Design review of a minibinder against a bacterial PIN domain-containing protein

The binder covered a mostly helical surface of its target, a bacterial PIN domain-containing protein, where leucines and aromatic side chains lay alongside several acidic residues. The starting design was a 77-residue minibinder that met this surface chiefly through its first helix.

Target sequence: MIDTNAVIDYLGNKLPGAGMDFMNSVVDAVPNLSVITKIEVLDFNTPNEHYQLLIGFMNDVRVIDLTESIVEKCIEICKNHKTKLPDALIAATALVHGLTILTRNTKDFQSIAGLGYVNPYEL

Starting binder sequence: SAQRRRAYRIGYSRAIESHEKLGLVDENGNPMESAELDRAFAQFIEEVDRRLDRGEDLSDEDMERILDRYVKPIEER

Backbone model:
């Protein structure tokens, strides 16, 4: 599951070469994004042509909506960790769906038990 | 499809790079206005969709070549 910064940098072609190759293979296989990531990517004040291209991309990936299971897991994470709410929702989504988080900021997730993560910037 | 997702990335990368540097030009090197940019990117996606619907296999280089027909960055000096 791709976090907000990683998807933005992938779309902008700003990952290191090995990271771009890895992300291409992930995106080729129908990537998973949290609905929180979709919101964060699309809430930027951007030119209309940027926005339309981002919308087109988001309509062709798997966006995972918030379910009761995800909300309950997020509440558990927030009670047991100092994780910010957007990151807690992303982590909860990944845990409920058995997904690994692709993120530059592995320190934001490393305290959460059972959560897998990979840094595509350091491959 | 995987190729459609790559087309959106290639278009977005072109738009971002050009906004950071100099702007965007048409095939003949003329500066483009916002409404022309919207149409040009839409035409790029439509052309990619037509080729994919015919069963063509487009590389990233093929997509960049198609995009160049509609939108080019101004060269940095």
């Amino acid at each position: 599951m791709i976090d907000t910064n990683a998807v933005i940098d992938y779309l902008g072609n700003k990952l290191p070469g090995a990271g771009m190759d890895f992300m291409n293979s992930v995106v080729d296989a129908v990537p998973n994004l949290s609905v929180i990531t979709k919101i964060e990517v699309l809430d930027f004040n951007t030119p209309n042509e940027h926005y339309q291209l981002l919308i087109g991309f988001m309509n062709d990936v798997r966006v995972i909506d918030l379910t009761e299971s995800i909300v309950e897991k997020c509440i558990e994470i927030c009670k047991n960790h100092k994780t910010k709410l957007p990151d807690a929702l992303i982590a909860a989504t990944a845990l409920v769906h058995g997904l690994t988080i692709l993120t530059r900021n592995t320190k934001d997730f490393q305290s959460i038990a059972g959560l897998g993560y990979v840094n595509p910037y350091e491959l | 499809s995987a190729q459609r997702r790559r087309a959106y990335r290639i278009g977005y990368s072109r738009a971002i790079e050009s906004h950071e540097k100099l702007g965007l030009v048409d095939e003949n090197g003329n500066p483009m206005e916002s409404a022309e940019l919207d149409r040009a990117f839409a035409q790029f996606i439509e052309e990619v969709d037509r080729r994919l619907d015919r069963g063509e296999d487009l590389s990233d280089e093929d997509m960049e070549r198609i995009l160049d027909r509609y939108v080019k960055p101004i060269e940095e000096r």

Near the binder's N-terminus, R5 and R6 formed salt bridges with target D60 and D28, respectively. Binder Y8, R9 and Y12 lay across a largely hydrophobic patch that included target Y10, L11, L53, L54 and F57. Farther along, the first helix reached target P47 and H50, while the second touched target N48, E49 and L53.

All structures and binding outcomes here were predicted by computer, and none was measured. Each round mutated the best binder so far, called the reference.

Round 1. A15V enlarged a first-helix alanine that rested against target H50 and hydrogen-bonded to it through the backbone. In a word, the predicted effect was neutral, and the starting design remained the reference. Valine still touched H50 but lacked the hydrogen bond. Binder I16 and H19 lost their packing on that histidine, and H19 also left target P47. The extra bulk appeared to be tolerated without offering any advantage.

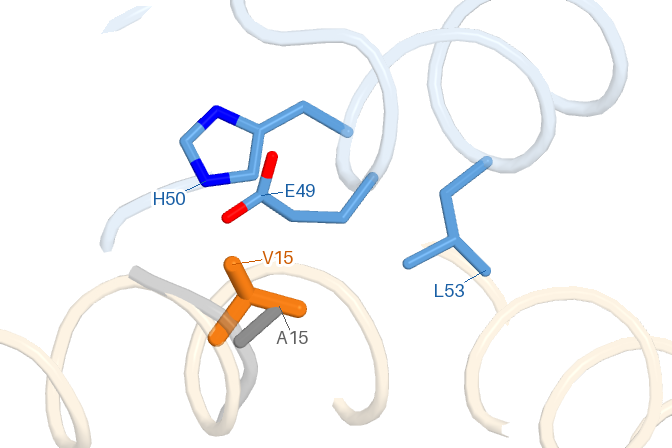
A15V near target E49, H50 and L53, with the old side chain in gray, the new one in orange and target residues in blue. Only one of the repeated predictions is pictured each time, with dashes for its possible hydrogen bonds; the description keeps to bonds found in a majority of the models.

Round 2. R9W replaced a first-helix arginine that hydrogen-bonded to target Y10 and lay against Y10 and L11. This variant was predicted to be a weaker binder than the reference and was dropped. It could not be placed reliably, so its contacts were unknown. A rigid indole may have fitted poorly where a slender, flexible side chain had been.

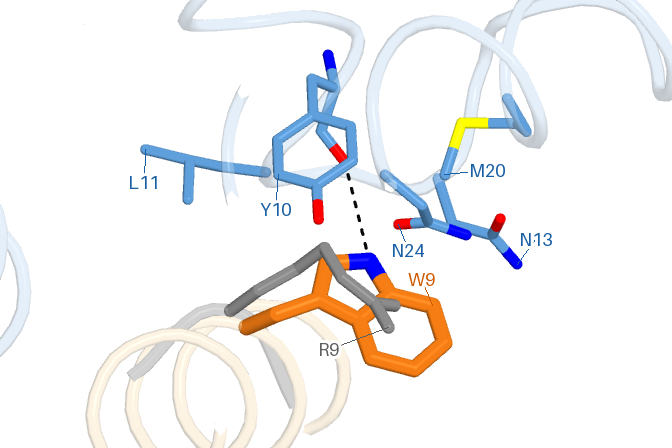
R9W, shown with target Y10, L11, N13, M20 and N24.

Round 3. R4Y/Y12F changed two first-helix residues: R4 only grazed target D60, whereas Y12 sat among target L11, G12, H50, L53 and L54. With both mutations in place, the binder was expected to bind worse, and neither was kept. The new tyrosine remained marginal to D60. Phenylalanine held the old contacts except L53, and binder S13 gained a backbone-to-backbone hydrogen bond with target L11. Reduced packing may have contributed, but the cost could not be assigned to either mutation.

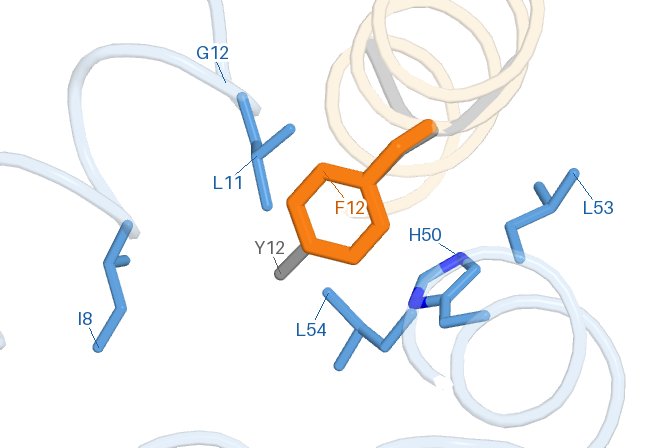
Y12F among target I8, L11, G12, H50, L53 and L54.

Round 4. R5Y/Y8L altered neighboring turns of the first helix. Besides its salt bridge, R5 hydrogen-bonded to the backbone of target V27, D28 and D60 and lay against V30, P31 and F57, among others. Binder Y8 covered target L53, G56 and F57. Relative to the reference, predicted binding was far worse, and the pair was discarded. No dependable structure emerged. Losing the arginine's polar network, the tyrosine's broad ring or both could have been responsible.

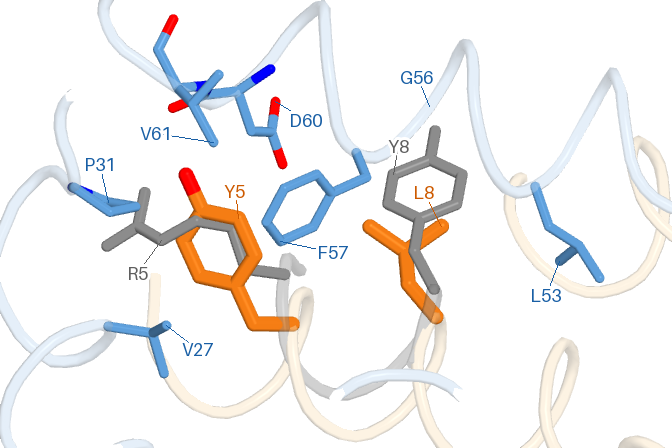
R5Y/Y8L with target V27, P31, L53, G56, F57, D60 and V61.

Round 5. Y12R put arginine in place of the tyrosine lying among target L11, G12, H50, L53 and L54. The prediction, in short, was far worse, so tyrosine stayed. The modelled arrangement was too uncertain to give new contacts. A charged group is costly to strip of water, and it probably suited these leucines much less well than an aromatic ring.

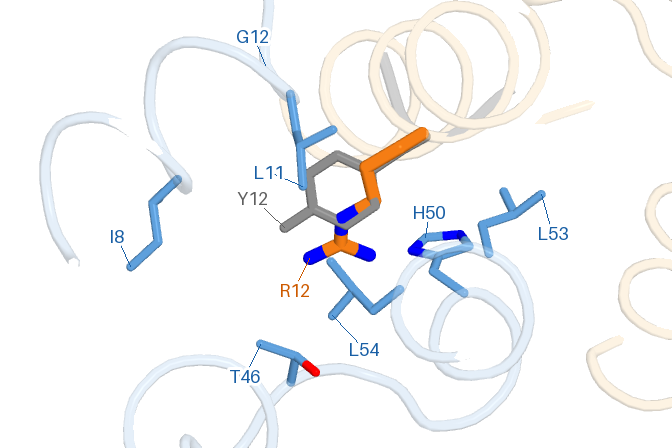
Y12R with nearby target residues, including L11, H50, L53 and L54.

Round 6. A15T placed a branched, hydroxyl-bearing side chain at the alanine beside target H50. The variant was predicted to be about as effective a binder as the reference and was not adopted. Threonine both touched and hydrogen-bonded to H50, but binder I16 lost contact with that histidine and binder H19 with target P47. As with valine, the larger residue seemed to fit at some expense to its neighbors.

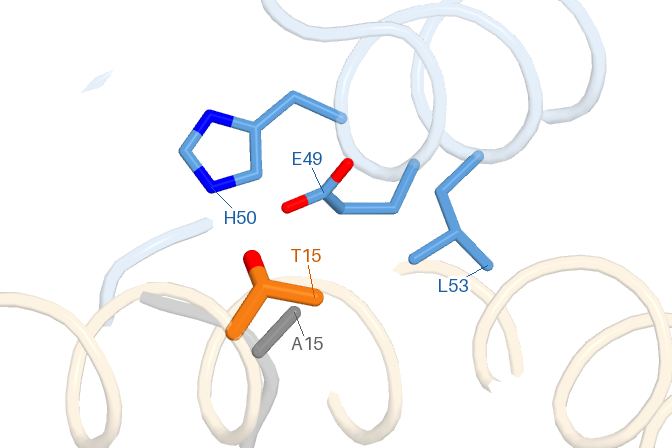
A15T beside target E49, H50 and L53.

Round 7. D49F replaced a second-helix aspartate that had no consistent contact with the target. With this mutation in place, modelled binding improved, and the variant became the reference. Phenylalanine made no consistent contact either. Elsewhere, binder H19 gained a hydrogen bond to target E49 and binder I45 settled against target L53, while binder L37 lost its packing on E49. The benefit was presumably indirect, perhaps through a shift in how the binder's helices sat together.

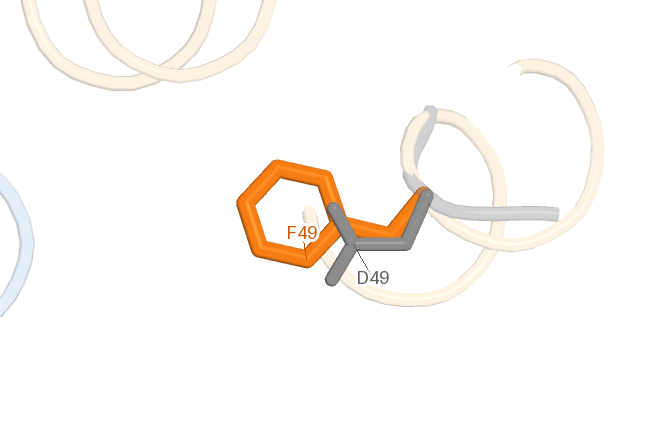
D49F on the binder, with no target residue close enough to be drawn.

Round 8. L37F enlarged a second-helix leucine that now only brushed target E49. Compared with the reference, it was predicted to bind worse, and leucine was retained. Phenylalanine did lie against E49, so the contacts alone did not explain the decline. An aromatic ring may have been a poor neighbor for a carboxylate that prefers water or polar partners.

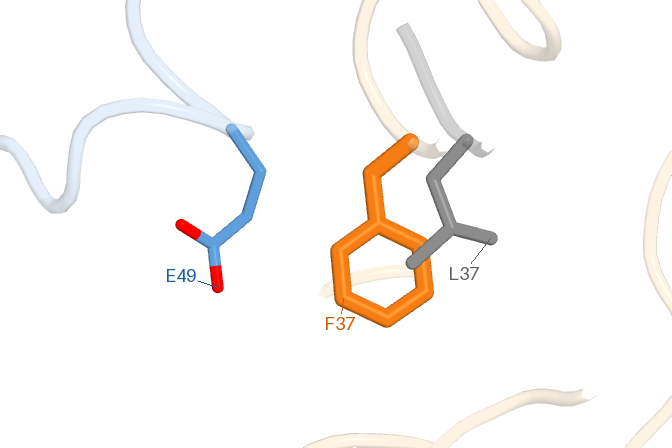
L37F next to target E49.

Round 9. A2P/Y12F combined a mutation at the start of the first helix, where alanine touched target D28, with removal of the hydroxyl from the tyrosine in the target's leucine patch. The computed verdict was neutral, and the reference stood. Proline kept the D28 contact, and phenylalanine kept all of the tyrosine's partners, this time including target L53. Binder L37 and D38 gained packing on target E49 and N48, respectively, while binder H19 lost its hydrogen bond to E49. The ring seemed to matter more than the hydroxyl, at least in this pairing.

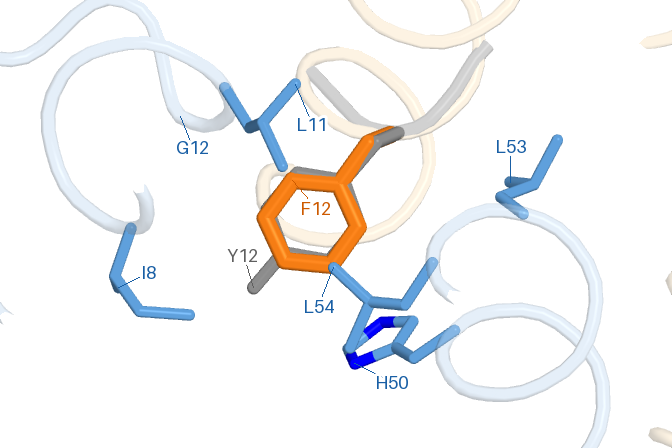
Y12F, shown with target I8, L11, G12, H50, L53 and L54.

Round 10. E20Q removed the charge from a first-helix glutamate that formed a salt bridge with target K14. As a variant of the reference, it was expected to bind about equally well, and it was not carried forward. Glutamine barely reached the lysine. The salt bridge apparently contributed little, as is common for ion pairs that compete with water.

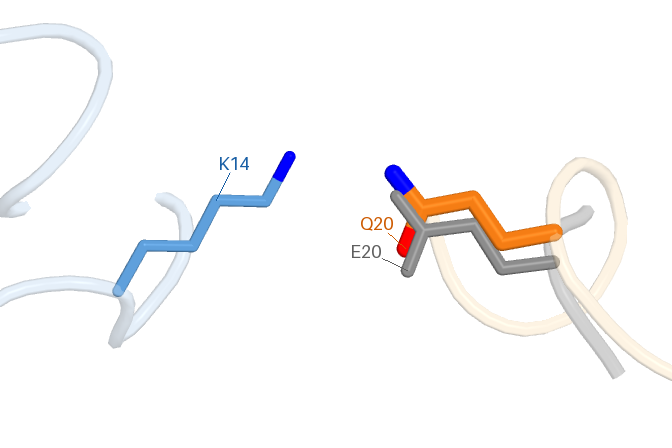
E20Q near target K14.

Round 11. G11A/E20H changed a first-helix glycine that scarcely met target L53, together with the glutamate paired with target K14. With the two in place, the binder was predicted to bind better, and both entered the reference. Alanine now rested on L53, while histidine only skimmed K14. Binder A15 lost its packing on target H50, and binder H19 its hydrogen bond to target E49. Alanine could have helped by adding hydrophobic contact and steadying the helix, but neither mutation was tested alone.

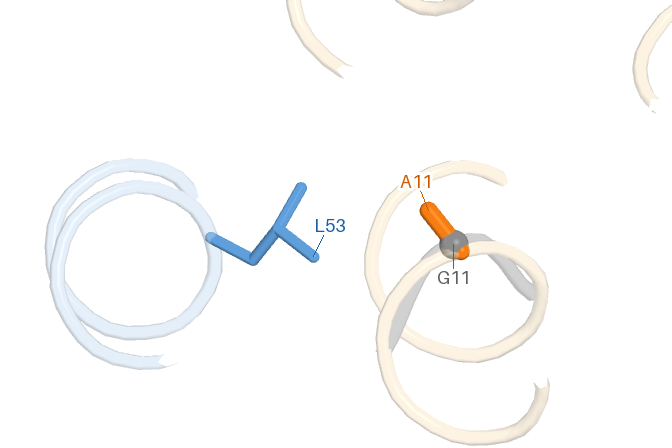
G11A beside target L53.

Round 12. S34A removed the hydroxyl from a binder loop serine that hydrogen-bonded to target E49. Relative to the reference, computed binding was about the same, so serine stayed. Alanine had no lasting contact with the target, which suggested that this hydrogen bond was dispensable.

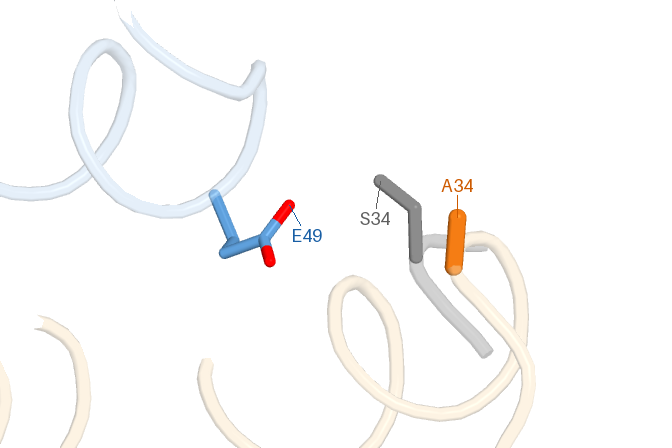
S34A near target E49.

Round 13. P31F replaced a proline in the same binder loop that had no regular partner on the target. Summed up briefly, the prediction was far better, and this design became the reference. Phenylalanine lay against target P47 and H50. Binder E33 also gained contact with P47, binder R9 reached target M20, and binder H19 recovered its hydrogen bond to target E49. Hydrogen bonds from binder A15 to target H50 and binder S34 to target E49 disappeared, as did packing of binder I16 on target G12. The ring probably extended the interface over the proline and histidine, though freeing the loop from its own proline may also have helped.

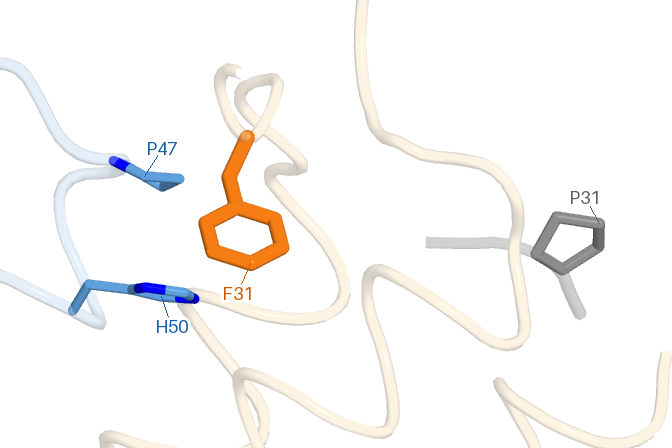
P31F with target P47 and H50, the old binder overlaid on the new pose.

Round 14. A2P, now alone, replaced the alanine touching target D28. The variant was modelled as about as good a binder as the reference and was not kept. Proline preserved that contact, and binder H19 added packing on target E49. Proline is often tolerated in a helix's first turn, which would fit both this result and round 9.

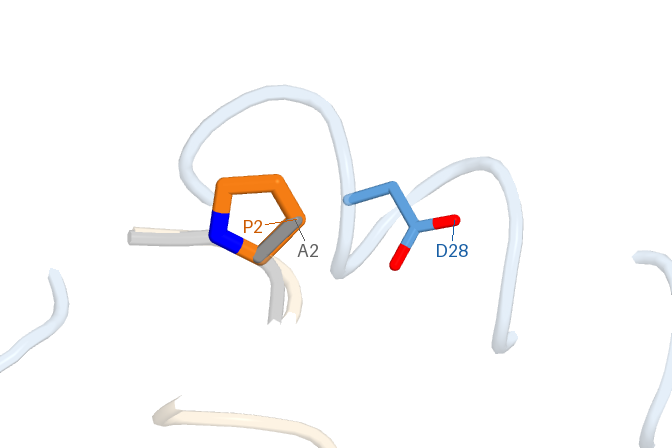
A2P next to target D28.

Round 15. Y12Q exchanged the tyrosine contacting target L11, G12, H50, L53 and L54 for a neutral amide. With glutamine there, the binder was expected to bind worse, and the reference was unchanged. Glutamine no longer reached G12 or L53. Binder H19 lost its packing on target P47 and its hydrogen bonds to target E49 and H50, although binder S13 gained a backbone hydrogen bond with target L11. Together with the earlier substitutions, this suggested that the site preferred a broad aromatic face.

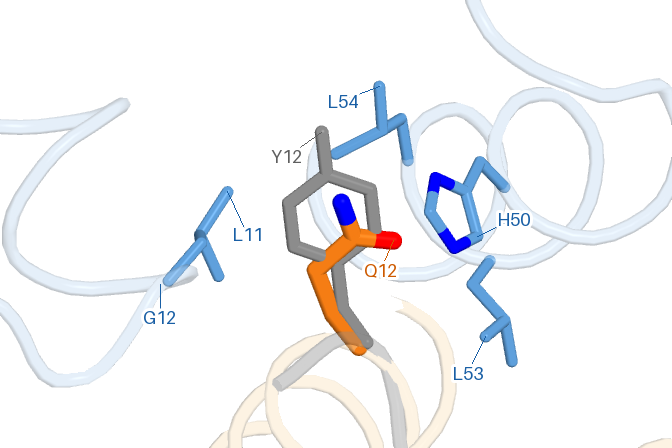
Y12Q among target L11, G12, H50, L53 and L54.

Round 16. R9I/I16K changed two first-helix residues: the arginine lying on target Y10, L11 and M20, and an isoleucine that lightly touched target G12 and H50. Against the reference, predicted binding was far worse, and both mutations were dropped. The new isoleucine met target Y10 and F57 but not L11 or M20, and lysine hydrogen-bonded to the L11 backbone. Among other shifts, binder R6 gained a hydrogen bond to target Y10 but lost its packing on target N24 and its salt bridge with D28. Losing R9 may have been costly, as in round 2, but the lysine's share was unknown.

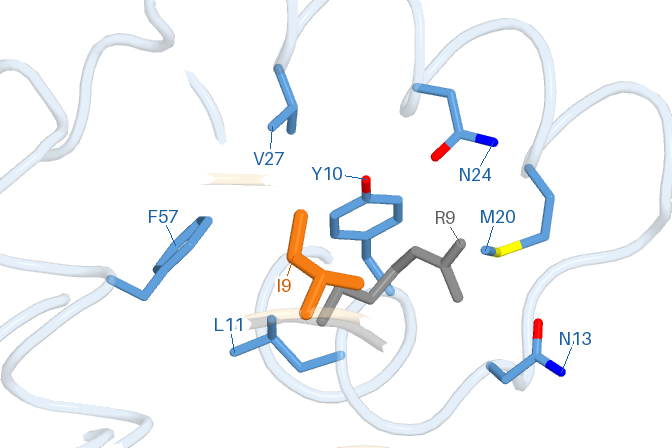
R9I with surrounding target residues, including Y10, L11, M20 and F57.

The best design overall came from round 13. It carried G11A/E20H/P31F/D49F and was predicted to bind far better than the start, with a confidently modelled interface.

Final binder sequence: SAQRRRAYRIAYSRAIESHHKLGLVDENGNFMESAELDRAFAQFIEEVFRRLDRGEDLSDEDMERILDRYVKPIEER

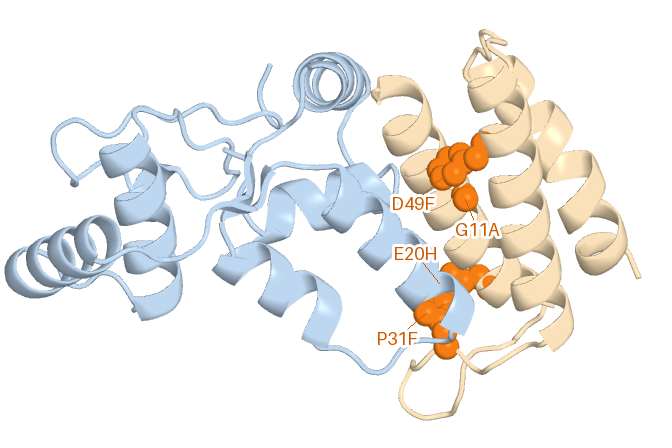
The final complex, with the target in pale blue, the binder in pale orange and side chains that differ from the start as orange spheres.

The predictions favored a helix that presented arginines to the target's acidic residues and aromatic rings to its leucine patch. Binder R5 and R6 paired with target D60 and D28, and binder R9 stretched across target Y10, L11 and M20. Binder Y8 and Y12 covered the hydrophobic center, with A11, F41 and I45 also meeting target L53. Single mutations supported arginine at binder position 9 and a ring at 12, whereas the case for R5, Y8 and A11 rested on paired changes.

The clearest predicted gain came from phenylalanine at binder position 31, against target P47 and H50, and phenylalanine at 49 seemed to help indirectly. Binder positions 2, 15, 20 and 34 tolerated the substitutions tried. The predictions argued against arginine or glutamine at 12, tryptophan at 9, phenylalanine at 37, and the pairs R4Y/Y12F, R5Y/Y8L and R9I/I16K. Overall, they favored keeping the interface arginines and covering more of the target's nonpolar surface, while the salt bridge to target K14 and the loop's hydrogen bond to target E49 appeared expendable.